Fitting an antibody to an RsaL-like helix-turn-helix domain

The site on this RsaL-like HTH domain-containing protein from Aquitalea posed a problem of mixed chemistry. Its helices and loops set small alanines and serines among aromatic rings, a proline and charges of both signs, so an antibody Fv had to cover nonpolar surface while accommodating polar groups.

Target sequence: MNNLQRRRELFRAGDYGLLRQLLGMSQAQFWSAIGVSQAAGSRYEASGFAPETITHALRLTHVENIDFRTVSADNIRTTA

Starting Fv: VH: EVQLVESGGGLIQPGGSLRLSCVVSGFTVSKSAVSWIRQAPGKGLEWVSVILRDGNIYYADSVKGRFTISRDSSQNTLYLQMNSLRAEDTAVYYCARLGRGLDAWGQGTLVTVSS VL: DIQMTQSPSPLSASVGDRVTITCQASQDVDILLNWYQQKPGKAPKLLIHDASYLHAGVPSRFSGSGSGTDFTFTISSLQPEDIATYYCQQSYDAELTFGGGTKVEIK

Structure prediction before any mutation:
């Protein structure tokens, strides 16, 4: 199973903390990348649920490696 | 469909013990954050205890040392063991899933602590 | 623990009125504030989560706003079926404390 498939599985299961650990990111780094505070992120990890717009951003940024703030046709973000 | 069903309430004397059950369907109790909330007759909602997805457990100060939350993955059931019961523990006890807030609730089970 | 103070309580209004309930946290809870409706003899029902997000199936006359310590819940046009007690509840820490409730009545 490749890294992308594993990220997708963890995301769909609501295992955001495990997804973050797979990416080697701190809680603050992971959540701030999509404009979410560490406190809110901690609660979403604990429940496995986040508001729809936040889960959408989480999927695009941390699962599919799309950075909306630095939009690029190059998939350079995959080095993470 | 998500459902939670509480049971085990009843009349008990002060100092007694009672175990509440919450049978869950439509989600996996061991992979979810689940909580007990109570409501004394004519009063507001009071959080009692939560077990988080990672297994960490928290209690309200009013019940610490007397109540124990647990879950059984094989039965998909949440429990609340209540010991050293007091009159002020008289309430309807709800179990609820903590998703985007407490987004699914049971119907509640009444616990009455009286001489 | 984090204390949640609701006002007003109780509240009496006419059908069609704009109803506003406030909730104040004893410390910063970010956006981690939820609103519930409870009708007599029934379990509470989630209306709004994370301060302003409407839960699925909830009518659009319900809304919420705020962050930090001060939060507002609004019913834009009160309907007869909105007679209930409304609670705020914080999810900032694991203790999930509730406000004291606001009973809304139709006069």
């Amino acid at each position: 199973m490749n890294n992308l498939q594993r990220r997708r599985e963890l995301f769909r299961a609501g295992d955001y903390g495990l997804l973050r650990q797979l990416l080697g990111m701190s809680q603050a780094q992971f959540w701030s990348a999509i404009g979410v505070s560490q406190a809110a992120g901690s609660r979403y990890e604990a429940s496995g649920f986040a508001p729809e717009t936040i889960t959408h951003a989480l999927r695009l940024t941390h699962v599919e490696n799309i950075d909306f703030r630095t939009v690029s046709a190059d998939n350079i973000r995959t080095t993470a | 469909e998500v459902q939670l069903v509480e049971s085990g309430g009843g009349l008990i004397q002060p100092g007694g013990s009672l175990r509440l059950s919450c049978v869950v369907s439509g989600f996996t109790v061991s992979k979810s954050a689940v909580s007990w909330i109570r409501q004394a007759p004519g009063k507001g909602l009071e959080w009692v205890s939560v077990i988080l997805r990672d297994g960490n457990i928290y209690y309200a100060d009013s019940v610490k040392g007397r109540f124990t939350i647990s879950r059984d993955s094989s039965q998909n059931t949440l429990y609340l063991q209540m010991n050293s019961l007091r009159a002020e523990d008289t309430a309807v006890y709800y179990c609820a899933r903590l998703g985007r807030g407490l987004d699914a609730w049971g119907q509640g089970t009444l616990v009455t602590v009286s001489s | 623990d984090i204390q949640m103070t609701q006002s007003p309580s109780p509240l009496s209004a006419s059908v069609g009125d704009r109803v506003t309930i406030t909730c104040q946290a004893s410390q910063d809870v970010d956006i981690l504030l939820n609103w519930y409706q409870q009708k007599p003899g029934k379990a509470p029902k989630l209306l709004i989560h994370d301060a302003s997000y409407l839960h699925a199936g909830v009518p659009s006359r319900f809304s919420g706003s705020g962050s930090g310590t001060d939060f507002t819940f609004t019913i834009s046009s009160l309907q007869p079926e909105d007679i209930a007690t409304y609670y705020c509840q914080q999810s900032y820490d694991a203790e999930l404390t509730f406000g004291g409730g606001t009973k809304v009545e139709i006069k």

All structures and effects described here were computed, and none was confirmed by experiment. The prefixes H: and L: mark the binder's heavy and light chains, each numbered sequentially; target residues have no prefix. Each step was made on, and compared with, the best design so far, called the incumbent.

Step 1. H:G99→F likely disfavored complex formation, and strongly. The glycine, in CDR-H3, had only grazed S47 and F49, and the phenylalanine variant could not be placed reliably on the target. A ring may not have fitted, or the loop may have needed glycine's backbone freedom.

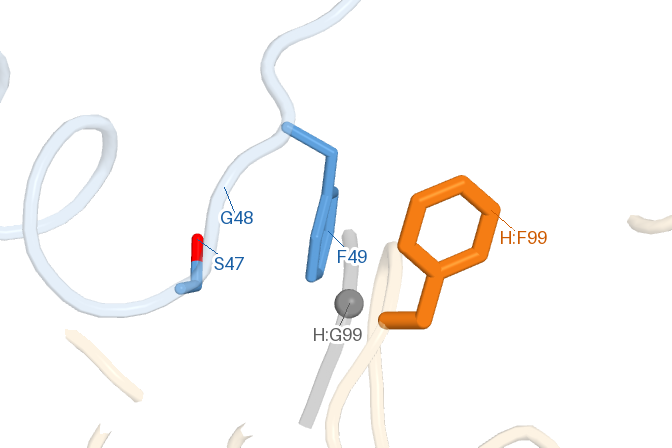
H:G99→F near S47, G48 and F49, with the old side chain gray, the new one orange and target residues blue. Only one of the repeated predictions is pictured each time, with dashes for its possible hydrogen bonds; the description keeps to bonds found in a majority of the models.

Step 2. The L:L32→A + L:Y53→D variant showed greatly reduced predicted binding. The leucine had packed against A40, R43 and Y44, while the tyrosine had rested on P51 and hydrogen-bonded to T53. Both mutations removed nonpolar surface, but with no dependable model of the complex, their shares were unclear.

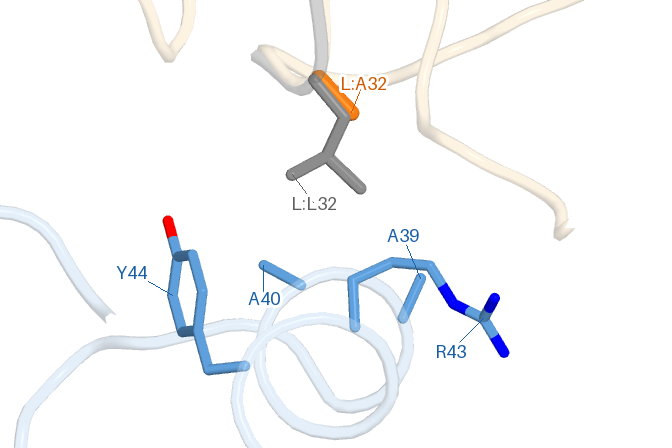
L:L32→A, overlaid on the earlier pose, near A40, R43 and Y44.

Step 3. For L:D30→T + L:L32→Q, predicted affinity fell sharply, and the binding mode became uncertain. The pair removed a carboxylate that had hydrogen-bonded to S37 and put a polar amide where leucine had packed. Either change could have been responsible.

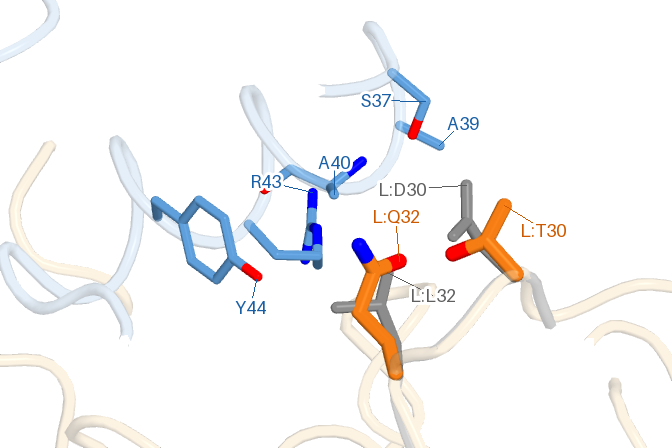
L:D30→T + L:L32→Q, overlaid on the earlier pose, near S37, A40, R43 and Y44.

Step 4. H:L52→D was classed as improved in predicted affinity and became the incumbent. In CDR-H2, leucine had merely brushed R43 and A46, whereas the shorter aspartate packed against A46. Its charge may have suited the neighborhood of R43, although no salt bridge appeared.

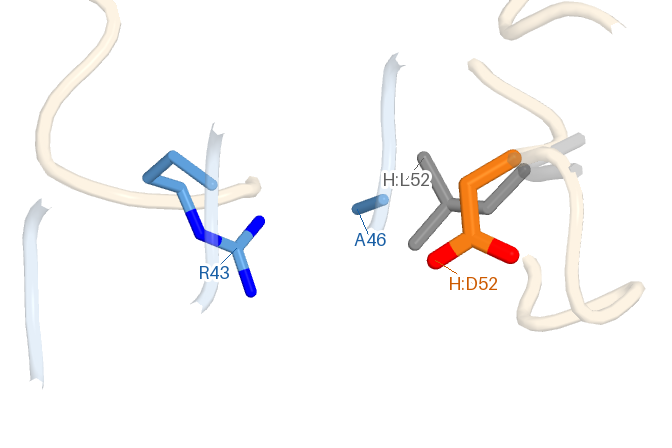
H:L52→D near R43 and A46.

Step 5. Modeling suggested that, upon H:R53→H, the binder lost much affinity. Arginine had formed a salt bridge with D15 and a backbone-to-backbone hydrogen bond with A46, while lying along A46, S47 and G48. Histidine, shorter and mostly neutral, probably could not replace that reach and charge, and no credible complex emerged.

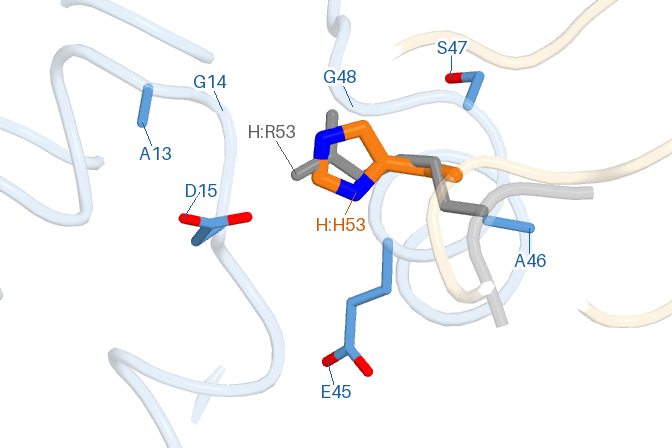
H:R53→H near D15, A46, S47 and G48.

Step 6. As a result of L:Y53→D alone, predicted affinity decreased steeply, leaving no reliable docked structure. This CDR-L2 tyrosine had packed against P51 and T53 and hydrogen-bonded to the latter. Aspartate presumably lacked both the ring face that suits proline and the reach of the hydroxyl. This mutation could by itself have explained step 2.

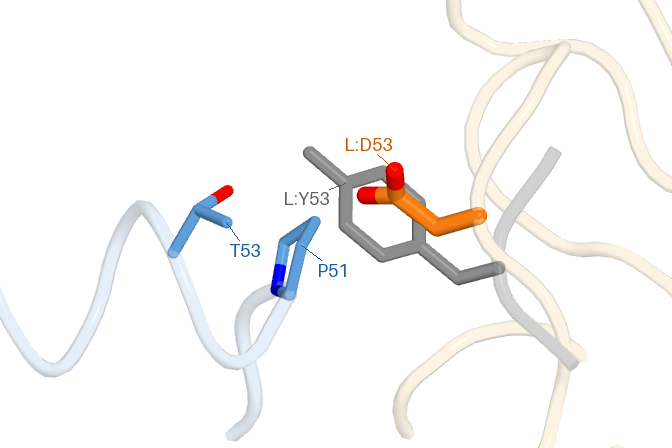
L:Y53→D near P51 and T53.

Step 7. H:L98→F + H:R100→N likely favored complex formation by a wide margin, and both were carried forward. Phenylalanine packed against S47, where leucine had only skimmed S47 and F49. Asparagine gave up arginine's packing on F49 and A50 and its hydrogen bond to the A50 backbone, staying loosely near F49, A50 and P51. Better filling beside S47 was a plausible cause, but neither mutation was tested alone.

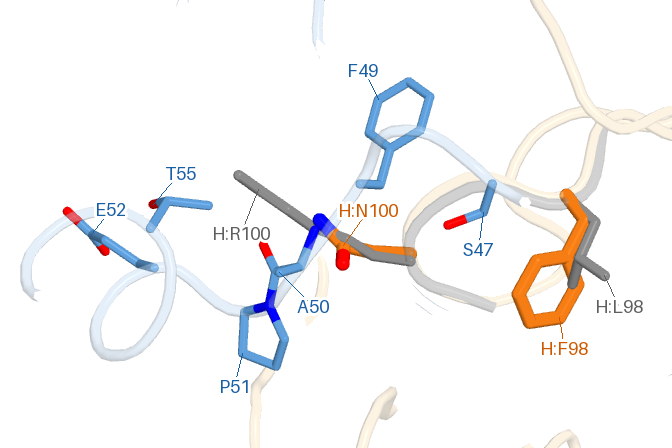
H:L98→F + H:R100→N near S47, F49, A50 and P51.

Step 8. The H:G99→K variant showed much weaker predicted binding. Unlike glycine, lysine packed against F49; H:N100 also settled on A50, and H:R53 gained a hydrogen bond to the G14 backbone. However, H:D52 lost its packing on A46, and H:R53 its backbone bond to that residue. Making room for a side chain seemed to have disturbed CDR-H2.

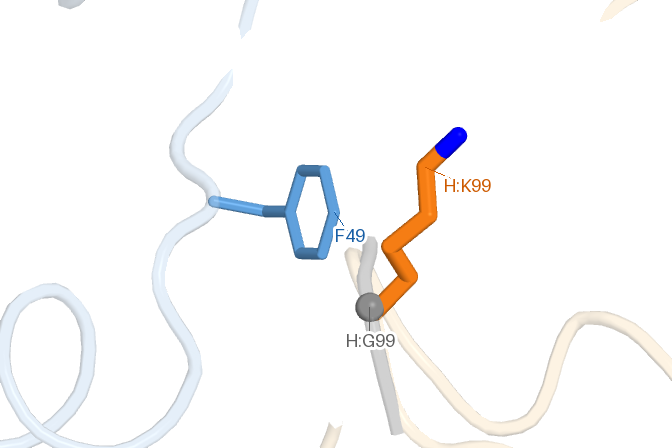
H:G99→K beside F49.

Step 9. For H:D52→V, predicted affinity fell. Valine still packed against A46, and H:N100 gained packing and a hydrogen bond to the backbone at A50, so the contacts did not explain the decline. Since aspartate had outperformed both leucine and valine, this position appeared to prefer a small acid to a hydrocarbon.

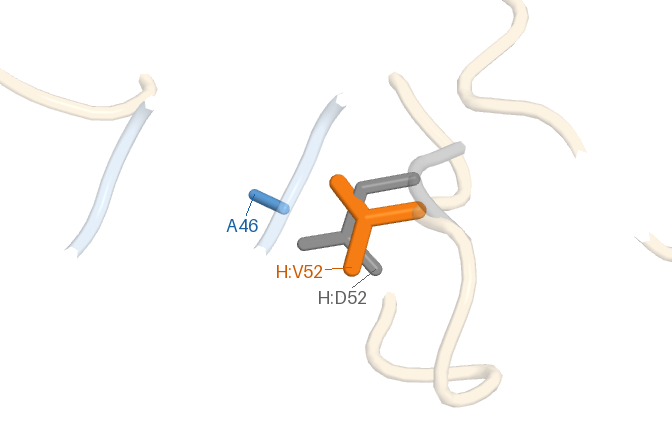
H:D52→V beside A46.

Step 10. L:Y92→R was classed as essentially unaltered in predicted affinity, and the incumbent kept its tyrosine. Both residues packed against A39 from CDR-L3, suggesting that an aromatic ring or arginine's aliphatic stem could cover this methyl group about equally well.

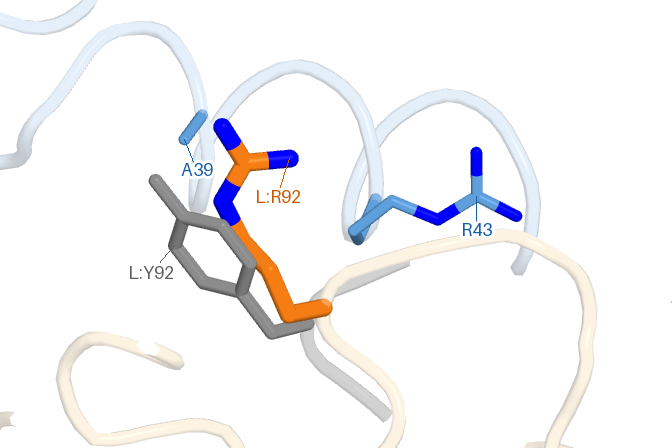
L:Y92→R near A39 and R43.

Step 11. Modeling suggested that, upon H:R97→V, the binder lost a great deal of affinity. Arginine had made only marginal contact with F49, and valine made no consistent contact with the target. So small a loss hardly explained the result; the arginine may have supported CDR-H3 from its base.

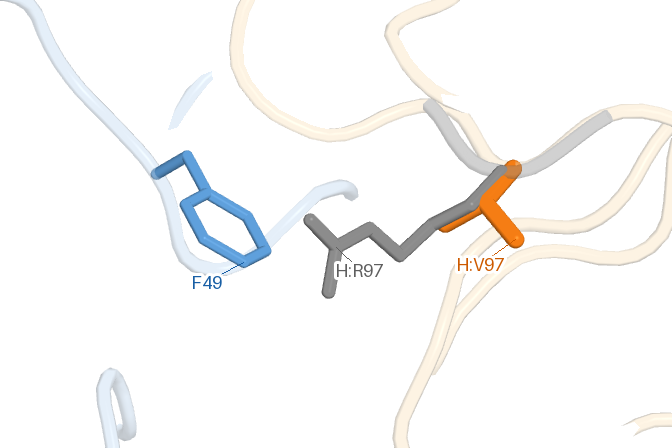
H:R97→V near F49.

Step 12. As a result of H:D52→T + H:G99→K, predicted affinity decreased markedly, and the complex could not be modeled with confidence. The pair replaced the aspartate against A46 and the glycine near S47 and F49. Lysine had already been costly alone, so threonine's effect remained unknown.

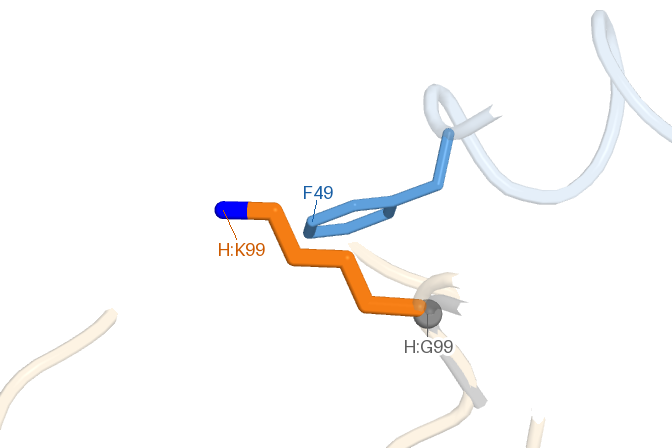
H:G99→K, overlaid on the earlier pose, beside F49.

Step 13. L:D30→E likely favored complex formation, and it joined the incumbent. Glutamate preserved the CDR-L1 hydrogen bond to S37, while L:L32 stopped packing against R43. No new contact accounted for the gain, though the extra methylene may have allowed a more relaxed hydrogen bond.

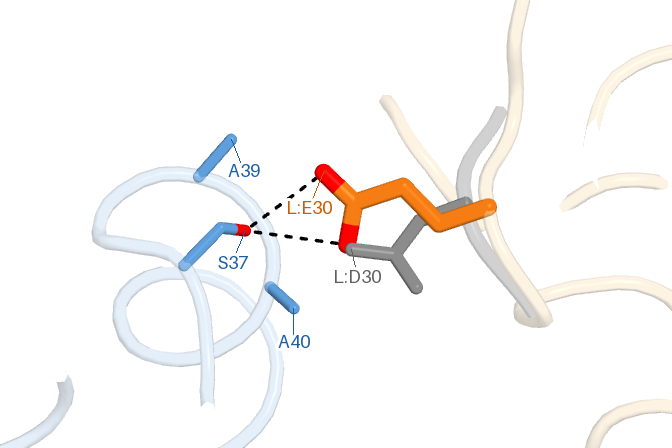
L:D30→E near S37, A39 and A40.

Step 14. The H:N100→Y + L:S91→D variant showed severely reduced predicted binding. Both positions had touched the target only lightly. Tyrosine now packed against F49 and A50, and aspartate formed a salt bridge and a backbone-mediated hydrogen bond with R43, but the framework residue L:H49 lost its packing on P51. Crowding or the cost of burying a charge might have outweighed the additions; neither mutation could be singled out.

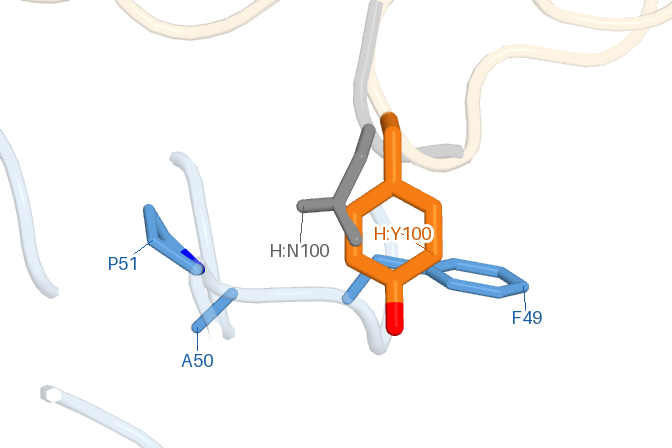
H:N100→Y near F49, A50 and P51.

Step 15. For H:G99→I, predicted affinity fell far below the incumbent's, with no trustworthy placement on the target. Branched isoleucine thus fared poorly, as had phenylalanine and lysine, suggesting that the turn beside S47 and F49 needed glycine's small size or flexibility.

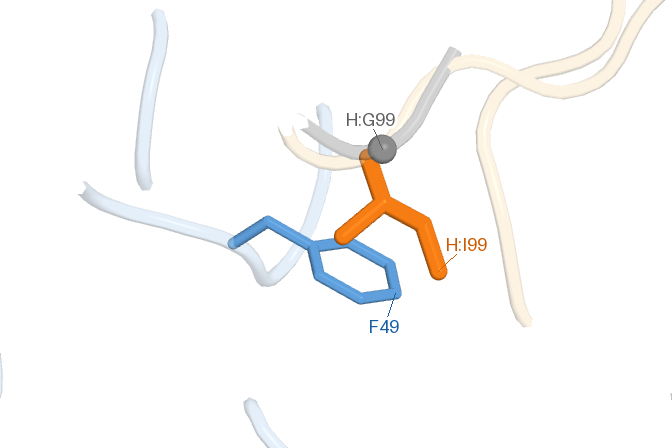
H:G99→I, overlaid on the earlier pose, beside F49.

The best design was that of step 13, carrying H:L52→D + H:L98→F + H:R100→N + L:D30→E. Its interface was modeled with confidence, and its predicted binding was far better than that of the starting Fv.

Final Fv: VH: EVQLVESGGGLIQPGGSLRLSCVVSGFTVSKSAVSWIRQAPGKGLEWVSVIDRDGNIYYADSVKGRFTISRDSSQNTLYLQMNSLRAEDTAVYYCARFGNGLDAWGQGTLVTVSS VL: DIQMTQSPSPLSASVGDRVTITCQASQDVEILLNWYQQKPGKAPKLLIHDASYLHAGVPSRFSGSGSGTDFTFTISSLQPEDIATYYCQQSYDAELTFGGGTKVEIK

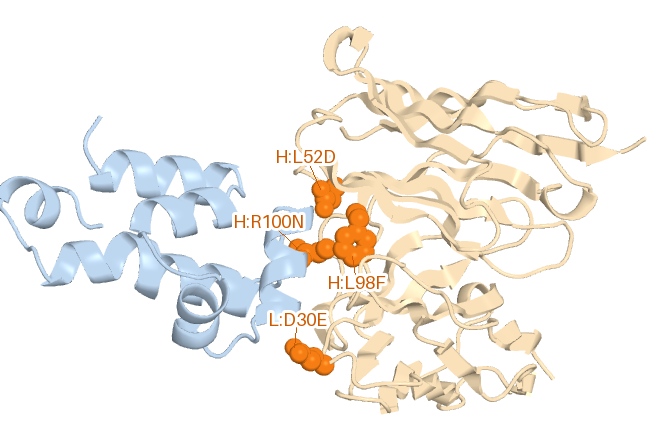
The final complex, with the target pale blue, the binder pale orange and side chains that differ from the start as orange spheres.

On the heavy chain, the predictions favored a long cation at H:53 to reach D15 and lie along A46 to G48, and aspartate at H:52 against A46. H:F98, which joined H:A33 on S47, was favored in combination with the modest, polar H:N100. H:G99 and H:R97 were best preserved despite their slight contacts.

On the light chain, they favored tyrosine at L:53 for P51 and T53, and glutamate over aspartate at L:30 for S37. L:L32 covered A40 and Y44, L:D50 hydrogen-bonded to Y44, and both L:H49 and L:D50 packed on P51, although none was varied alone. L:92 accepted tyrosine or arginine over A39. The changes to avoid were bulk at H:99, aliphatic residues at H:52, the shorter replacements tried at H:53, H:97 and L:53, and the pairing of H:Y100 with L:D91, whose added contacts came with weaker predicted binding.